Mutations in a nanobody designed against a penicillinase repressor

The target is a penicillinase repressor from Pseudonocardiaceae, possibly a single domain of it: MRGDLETKILEVLWSTERPLYVRDVLLRINEQRDMPLAYTTVLTVLKRLTDKGAAIRKRTGRSFVYSPAAEDEAALAVRGVLHQHGEAAVMHFVKQASADPRLREELRLTANIS

The starting nanobody, numbered sequentially along its chain: QVQLVETGGGLVQAGGSLRLSCATSGFLSSSYRSGWYRQAPGKERELVASIVNAYNINYADSVKGRFTISRDNAKNTISLEMNSLKPDDTAVYYCNITPRLTGRPLNWGQGTQVTVSS

A model of the two together, with the target as the first chain:
Amino acid sequence: MRGDLETKILEVLWSTERPLYVRDVLLRINEQRDMPLAYTTVLTVLKRLTDKGAAIRKRTGRSFVYSPAAEDEAALAVRGVLHQHGEAAVMHFVKQASADPRLREELRLTANIS
Amino acid sequence: QVQLVETGGGLVQAGGSLRLSCATSGFLSSSYRSGWYRQAPGKERELVASIVNAYNINYADSVKGRFTISRDNAKNTISLEMNSLKPDDTAVYYCNITPRLTGRPLNWGQGTQVTVSS
């Protein structure tokens, strides 16, 4: 289960199309906080997200930039399940989505568009 | 089918405030863009405000600084706090939820009328 600060930092990464430096993330997250986080706290969380495969770190000169590993929260969750369970996860997803009337039509439309 | 019920509209004098609320049976998460729209007589429906998460919020230029959108995932509600209202804000206001992947808004509710008198 992802912690509250990890979720908020991912939300910051998803708020823009460009990769962000730690200082960019720090500035955005602290805009919403009465008690600002330290640079080292944000760096530690970004490292943890990278280790978990939720963020991607790239070197830019002498610094690093971070981007999310997937397009949004749903994409990241699906990526994790597929990585861990492969073909079985696909089969269960189709079965469960087909059984839910709200999701069945969306599944049909998505499969036809591919 | 996703249910969307807008409430909180009414008649208010210019300079006044209103808070609109949208109860939804839909999903509220960062994988969806939740928004408030409005339609004045003789005009097309326009986006007023949208939210994906606390760091991805957009406002129409005409309402910036006066309106605030928020989302309460636990209560499954989307809210629009409207301050410093002007007669030009008079419209029927609608909420909607759009999956980010498809970009297609779901069904529309009946909306709630906001009337700002001068």
């Amino acid at each position: 289960m992802r912690g509250d600060l990890e979720t908020k930092i991912l939300e910051v990464l998803w708020s823009t199309e460009r990769p962000l430096y730690v200082r960019d993330v720090l500035l955005r997250i602290n805009e919403q906080r009465d008690m600002p986080l330290a640079y080292t706290t944000v760096l530690t969380v970004l490292k943890r997200l990278t280790d978990k495969g939720a963020a991607i770190r790239k070197r830019t000169g002498r610094s690093f930039v971070y981007s999310p590993a997937a397009e949004d929260e749903a994409a990241l969750a699906v990526r994790g399940v597929l990585h861990q369970h492969g073909e079985a996860a696909v089969m269960h997803f189709v079965k469960q989505a087909s059984a839910d009337p709200r999701l069945r039509e969306e599944l049909r439309l998505t499969a036809n568009i591919s | 089918q996703v249910q969307l019920v807008e409430t909180g509209g009414g008649l208010v004098q210019a300079g006044g405030s209103l808070r609109l609320s949208c109860a939804t049976s839909g999903f509220l998460s960062s994988s969806y863009r939740s928004g408030w729209y409005r339609q004045a007589p003789g005009k097309e429906r326009e986006l007023v405000a949208s939210i994906v998460n606390a760091y991805n919020i957009n406002y129409a230029d005409s309402v910036k600084g006066r309106f605030t959108i928020s989302r309460d995932n636990a209560k499954n509600t989307i809210s629009l706090e409207m301050n410093s209202l002007k007669p030009d804000d008079t419209a029927v206001y609608y909420c909607n939820i759009t999956p980010r992947l498809t970009g297609r808004p779901l069904n529309w509710g009946q909306g709630t009328q906001v009337t700002v008198s001068s």

All structures and binding effects described here are predictions, and none has been measured.

The first mutant changes N to K at position 53, in the binder's CDR2, and scores far below the starting design. N53 lies against target E11 and forms a hydrogen bond to its backbone, whereas the mutant has no reliably predicted binding mode. Lysine might seem a natural partner for glutamate, but its longer side chain probably cannot reproduce the close backbone bond of a short amide. The starting design remains the incumbent, the best design so far.

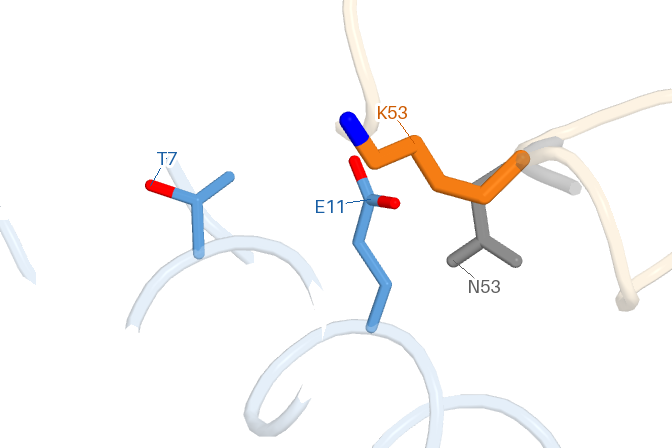
N to K at position 53, overlaid on the earlier design's pose near target T7 and E11, with the old side chain gray, the new one orange and target residues blue. These views use one predicted model apiece and draw its polar contacts as dashes; a bond that most other predictions lack is treated as absent in the text.

Mutating Y to I at position 55 in CDR2 and R to K at position 100 in CDR3 gives a design that underperforms the incumbent in silico by a wide margin. Y55 rests against the helical target residues K8, E11, V12, R28, I29 and Q32, and its backbone hydrogen-bonds to R28. R100 only grazes target W14, E71 and D72. The mutant cannot be placed with confidence. Losing the broad aromatic ring is the likelier cause, although the two mutations are not tested apart.

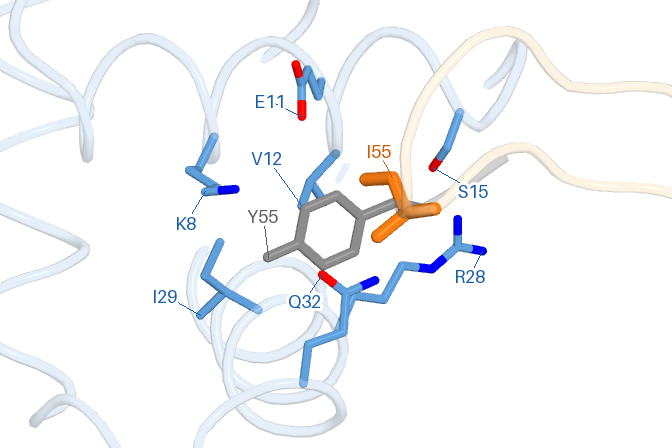
Y to I at position 55, with target K8, E11, V12, S15, R28, I29 and Q32.

With S to D at position 30, in CDR1, the binder scores above the incumbent. S30 has only marginal contact with target D72 and E73, while D30 lies against target W14 in a shifted pose. Binder S29 now contacts D72, and both S29 and S31 hydrogen-bond to it. In exchange, S31 loses its bond to the backbone of target A74, and Y55 leaves target K8. Since the aspartate forms no salt bridge, the benefit probably comes from reseating CDR1. D30 is carried forward.

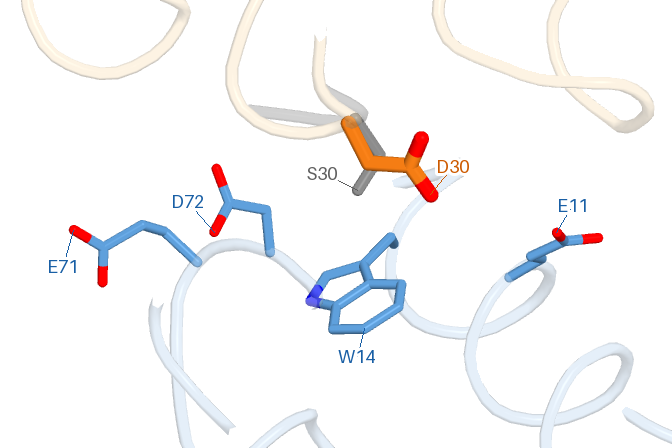
S to D at position 30, with the old binder overlaid on the new pose beside target E11, W14, E71 and D72.

The next mutant combines D to V at position 30 with R to L at position 100, and it falls far below the incumbent. Before mutation, D30 contacts target W14 and R100 hydrogen-bonds to the backbone of that same residue. Afterward, no dependable pose emerges. Hydrophobic side chains might be expected to suit a tryptophan, but leucine cannot donate a side-chain hydrogen bond, and it removes a positive charge near acidic target residues. Either mutation could be responsible.

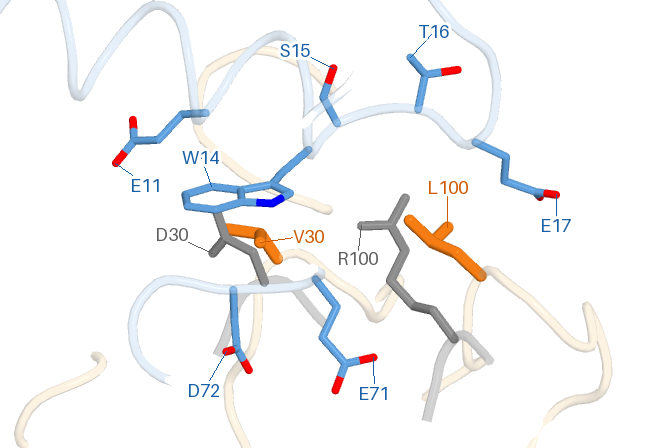
R to L at position 100 and D to V at position 30, with target E11, W14, S15, T16, E17, E71 and D72.

Two CDR2 mutations, V to I at position 52 and N to G at position 56, together outperform the incumbent in silico. V52 scarcely reaches target W14, whereas the larger I52 sits against target S15 and T16. G56 gives up the backbone hydrogen bond that N56 makes to S15 and only brushes that residue. Elsewhere, binder R33 gains a salt bridge with target E17, and R100 settles against W14 and T16. N53 loses its packing against target E11, and Y55 its backbone bond to target R28. The pair may let the binder fit more closely around the end of the target helix, though neither mutation can be credited alone. Both are kept.

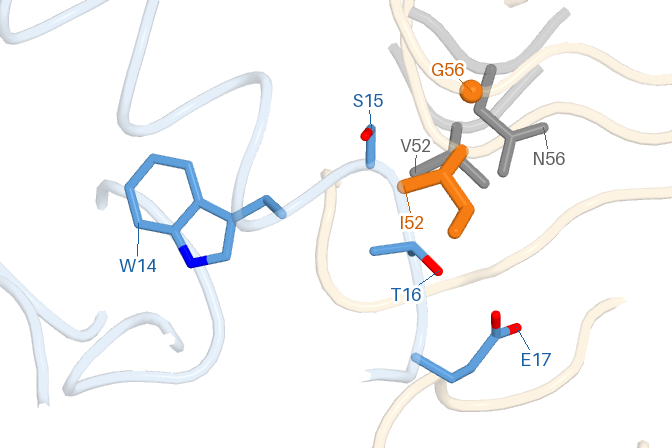
V to I at position 52 and N to G at position 56, with target W14, S15, T16 and E17.

Changing N to H at position 53 along with R to G at position 100 leaves the binder scoring far below the incumbent. N53 bonds to the backbone of target E11 and lies against S15. R100 by now bonds to the backbones of target W14 and E71 and lies along W14, T16 and E17. Glycine removes that whole side chain, and histidine puts a bulkier ring in place of an amide. Either change could explain why the predicted pose becomes unreliable.

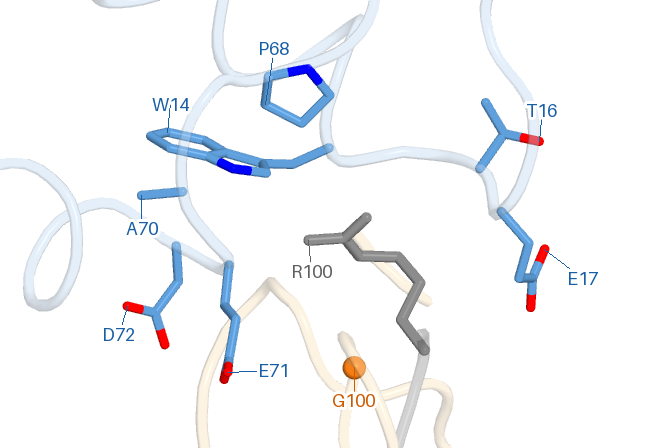
R to G at position 100, overlaid on the earlier design's pose with target W14, T16, E17, P68, A70, E71 and D72.

A mutant with G to N at position 56 and L to D at position 101, in CDR3, also underperforms heavily in silico. G56 and L101 make only glancing contact with target S15 and E71, respectively, so lost contacts hardly explain why the mutant finds no convincing pose. Asparagine at 56 is accommodated in earlier designs, which casts suspicion on D101 and its negative charge near E71. However, asparagine may also fit less well now that I52 is present.

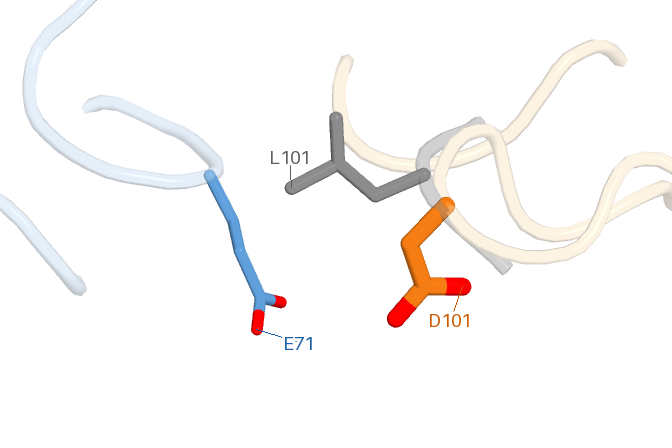
L to D at position 101, overlaid on the earlier design's pose near target E71.

When S to G at position 29 accompanies Y to K at position 55, the design scores far below the incumbent. S29 touches and hydrogen-bonds to target D72, and Y55 covers target E11, V12, R28, I29 and Q32. The mutant's placement is uncertain. Glycine lacks the hydroxyl, and lysine offers a narrow, charged chain to a partly hydrophobic patch, so both CDR1 and CDR2 plausibly lose their hold.

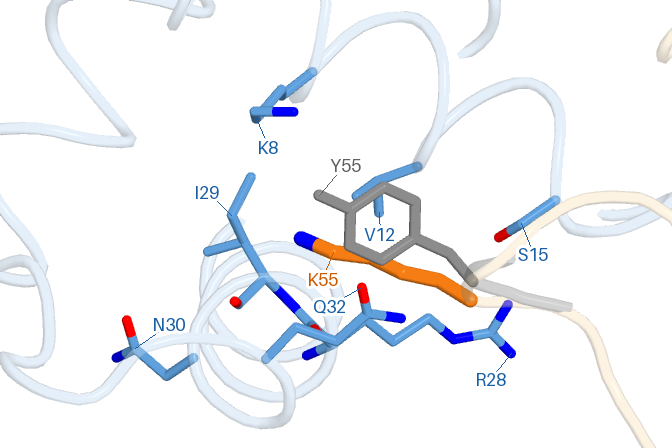
Y to K at position 55, overlaid on the earlier design's pose with target K8, V12, S15, R28, I29, N30 and Q32.

Pairing S to N at position 31 with N to R at position 53 likewise puts the binder far below the incumbent. S31 hydrogen-bonds to target D72 and the backbone of E71, while N53 holds the backbone of target E11. Both replacements are larger, and no trustworthy pose is predicted. Lysine, histidine and arginine at 53 have each appeared in a much poorer design, which suggests a need for a compact polar group, although only lysine is tested alone.

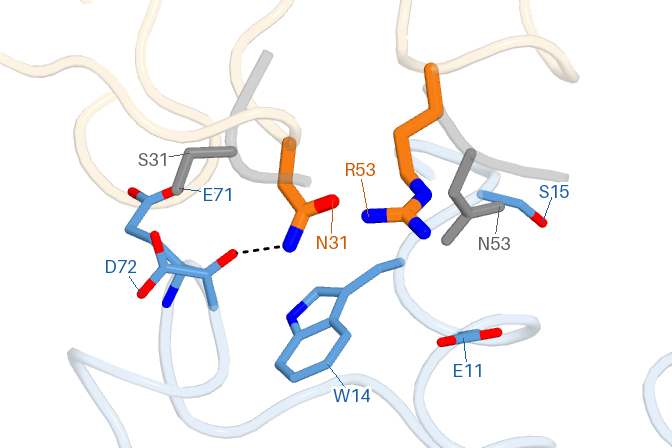
S to N at position 31 and N to R at position 53, with target E11, W14, S15, E71 and D72.

The mutant carrying S to A at position 31 and P to R at position 99 outperforms the incumbent in silico. A31 loses the serine's hydrogen bonds but fits against target E71 and D72. In CDR3, P99 has no persistent contact with the target, whereas R99 forms a salt bridge with E71. A new charge pair on this acidic loop is a plausible source of the gain, though it is not isolated. The hydroxyl at 31 appears dispensable in this setting. This mutant becomes the incumbent.

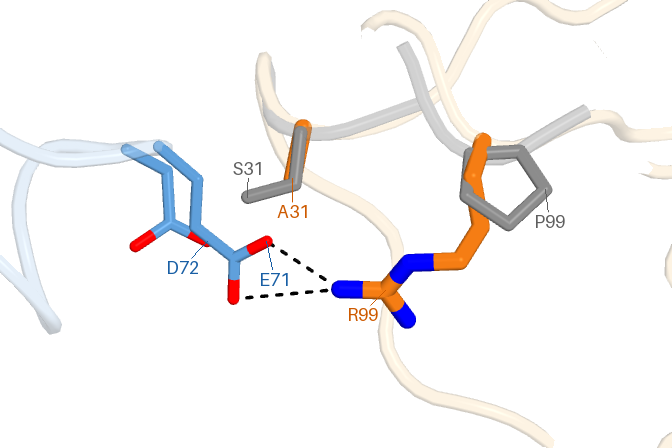
S to A at position 31 and P to R at position 99, with target E71 and D72.

On its own, L to N at position 101 scores far below the incumbent. L101 only skims target E17 and E71, and N101 makes no lasting contact. The larger change is next door: the pose shifts, and R100 loses its contacts with target T16 and E17 and its bond to the backbone of E71. Leucine may help hold CDR3 in the shape that R100 needs, which would also fit the earlier result with aspartate.

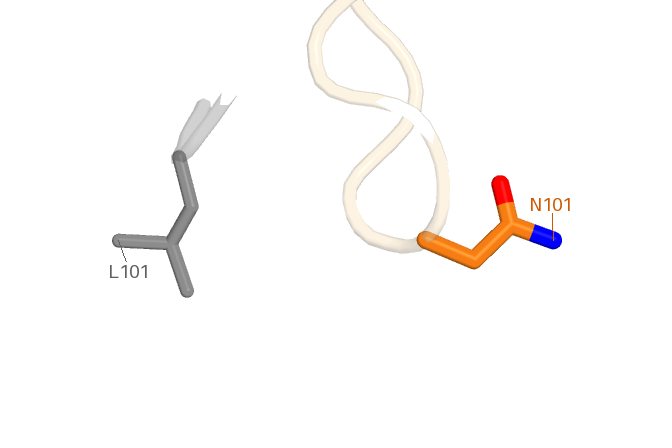
L to N at position 101, with the old binder overlaid on the new pose and no target residue close enough to be drawn.

Introducing S to Y at position 29 and A to R at position 54, in CDR2, makes the binder underperform sharply in silico. R54 keeps the backbone hydrogen bond that A54 makes to target Q32 and adds a salt bridge with target E11. Y29, however, loses the serine's hold on target D72, and binder D30 comes away from target W14. The lost contacts lie in CDR1, suggesting that tyrosine is too bulky there.

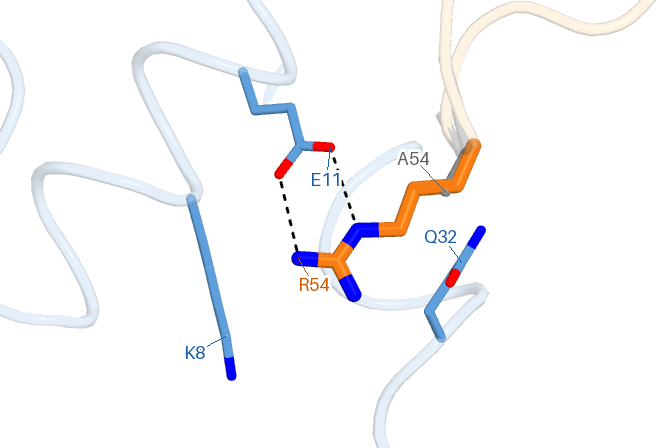
A to R at position 54, with target K8, E11 and Q32.

The combination of D to W at position 30 and A to P at position 31 scores far below the incumbent. D30 lies against target W14, and A31 against E71 and D72, but neither replacement keeps a stable contact. Binder S29 also releases D72, and A54 loses its backbone bond to target Q32. A large indole beside a conformationally restricted proline probably distorts CDR1, with effects that reach CDR2.

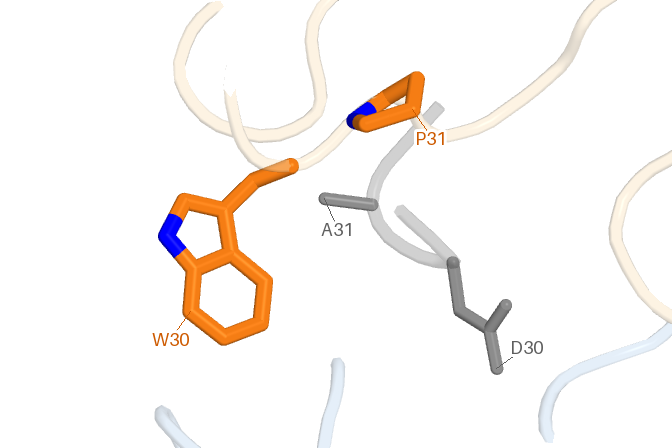
D to W at position 30 and A to P at position 31, with the old binder overlaid on the new pose and no target residue close enough to be drawn.

The single mutation Y to E at position 55 underperforms the incumbent greatly in silico. Y55 spans target E11, V12, I29 and Q32, and with glutamate there the binder has no well-defined pose. The new carboxylate would face hydrophobic V12 and I29 and the like charge of E11. Together with the isoleucine and lysine mutants, this suggests that the patch favors a broad aromatic side chain.

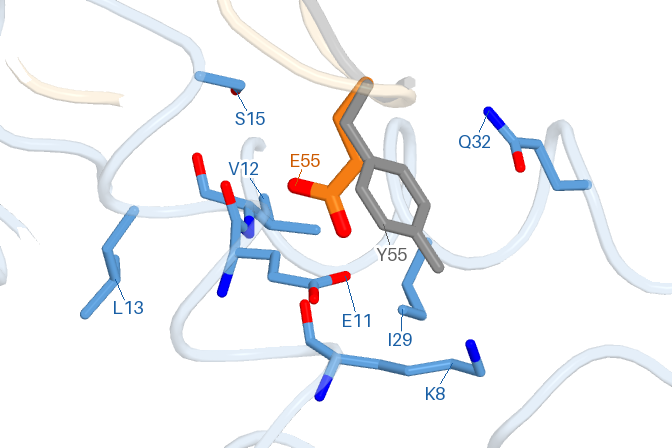
Y to E at position 55, overlaid on the earlier design's pose with target K8, E11, V12, L13, S15, I29 and Q32.

With A to R at position 54 and P to V at position 105, in CDR3, the design scores above the incumbent. R54 again adds a salt bridge with target E11 while preserving the backbone bond to Q32. Neither proline nor valine at 105 contacts the target consistently, but binder L101 now rests against target E17, so valine may act through loop shape. The two contributions cannot be separated, although the result supports Y29 as the liability in the earlier R54 mutant. Both mutations are carried forward.

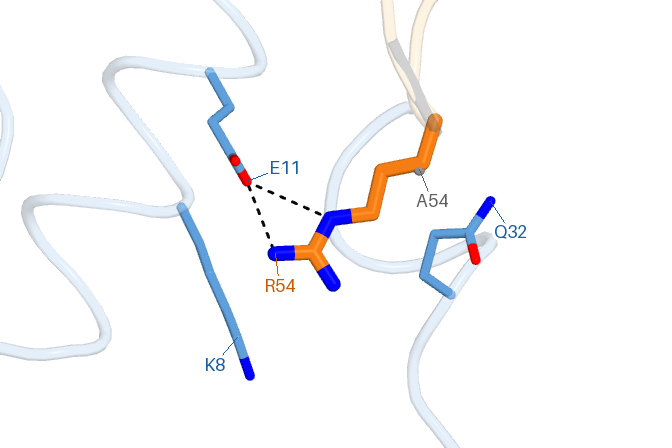
A to R at position 54, shown with target K8, E11 and Q32.

Changing G to E at position 56 gives a mutant that scores far below the incumbent. G56 is at the fringe of target S15, and E56 only brushes S15 and R28, without a salt bridge. The pose shifts and binder R100 loses contact with target T16. These small contact changes do not fully explain the drop, but glycine may offer room or backbone freedom that the present fit needs. G56 stays.

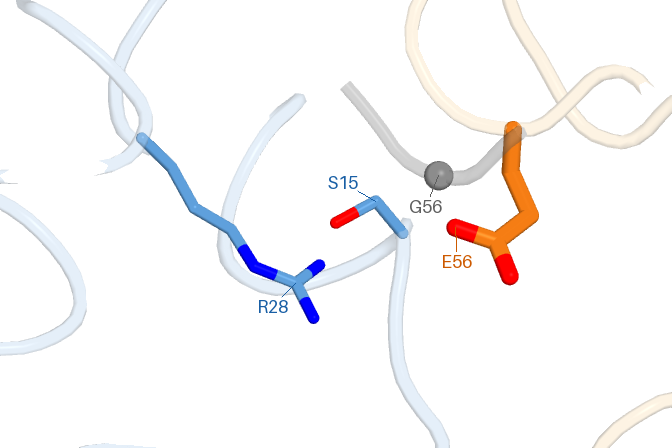
G to E at position 56, with target S15 and R28.

The best design overall carries D30, A31, I52, R54, G56, R99 and V105. It far outperforms the starting nanobody in silico, and its interface is predicted with confidence.

Its sequence is: QVQLVETGGGLVQAGGSLRLSCATSGFLSDAYRSGWYRQAPGKERELVASIINRYGINYADSVKGRFTISRDNAKNTISLEMNSLKPDDTAVYYCNITRRLTGRVLNWGQGTQVTVSS

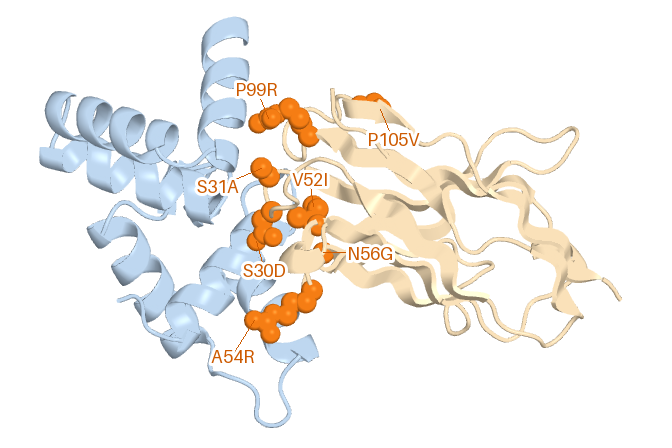
The whole final complex, with the target pale blue, the binder pale orange and the side chains that differ from the start as orange spheres.

For this target, the predictions favor an aromatic residue at binder position 55, covering target E11, V12, I29 and Q32, and a compact amide at 53, bonded to the E11 backbone. They favor arginine at 100, lying along target W14, T16 and E17 and bonding to the backbones of W14, T16 and E71, with leucine beside it at 101. Further arginines at binder positions 33, 54 and 99 pair with target E17, E11 and E71, respectively. Small side chains suit CDR1, with S29 bonding to target D72, D30 against W14 and A31 against E71 and D72. Near target S15, the preferred pair is I52 with G56.

The predictions disfavor long, positively charged side chains at 53 despite the nearby glutamate, glutamate at 55 or 56, and small polar replacements for L101. On the evidence of paired mutations, they also argue against bulky or rigid residues at 29 to 31 and against replacing R100.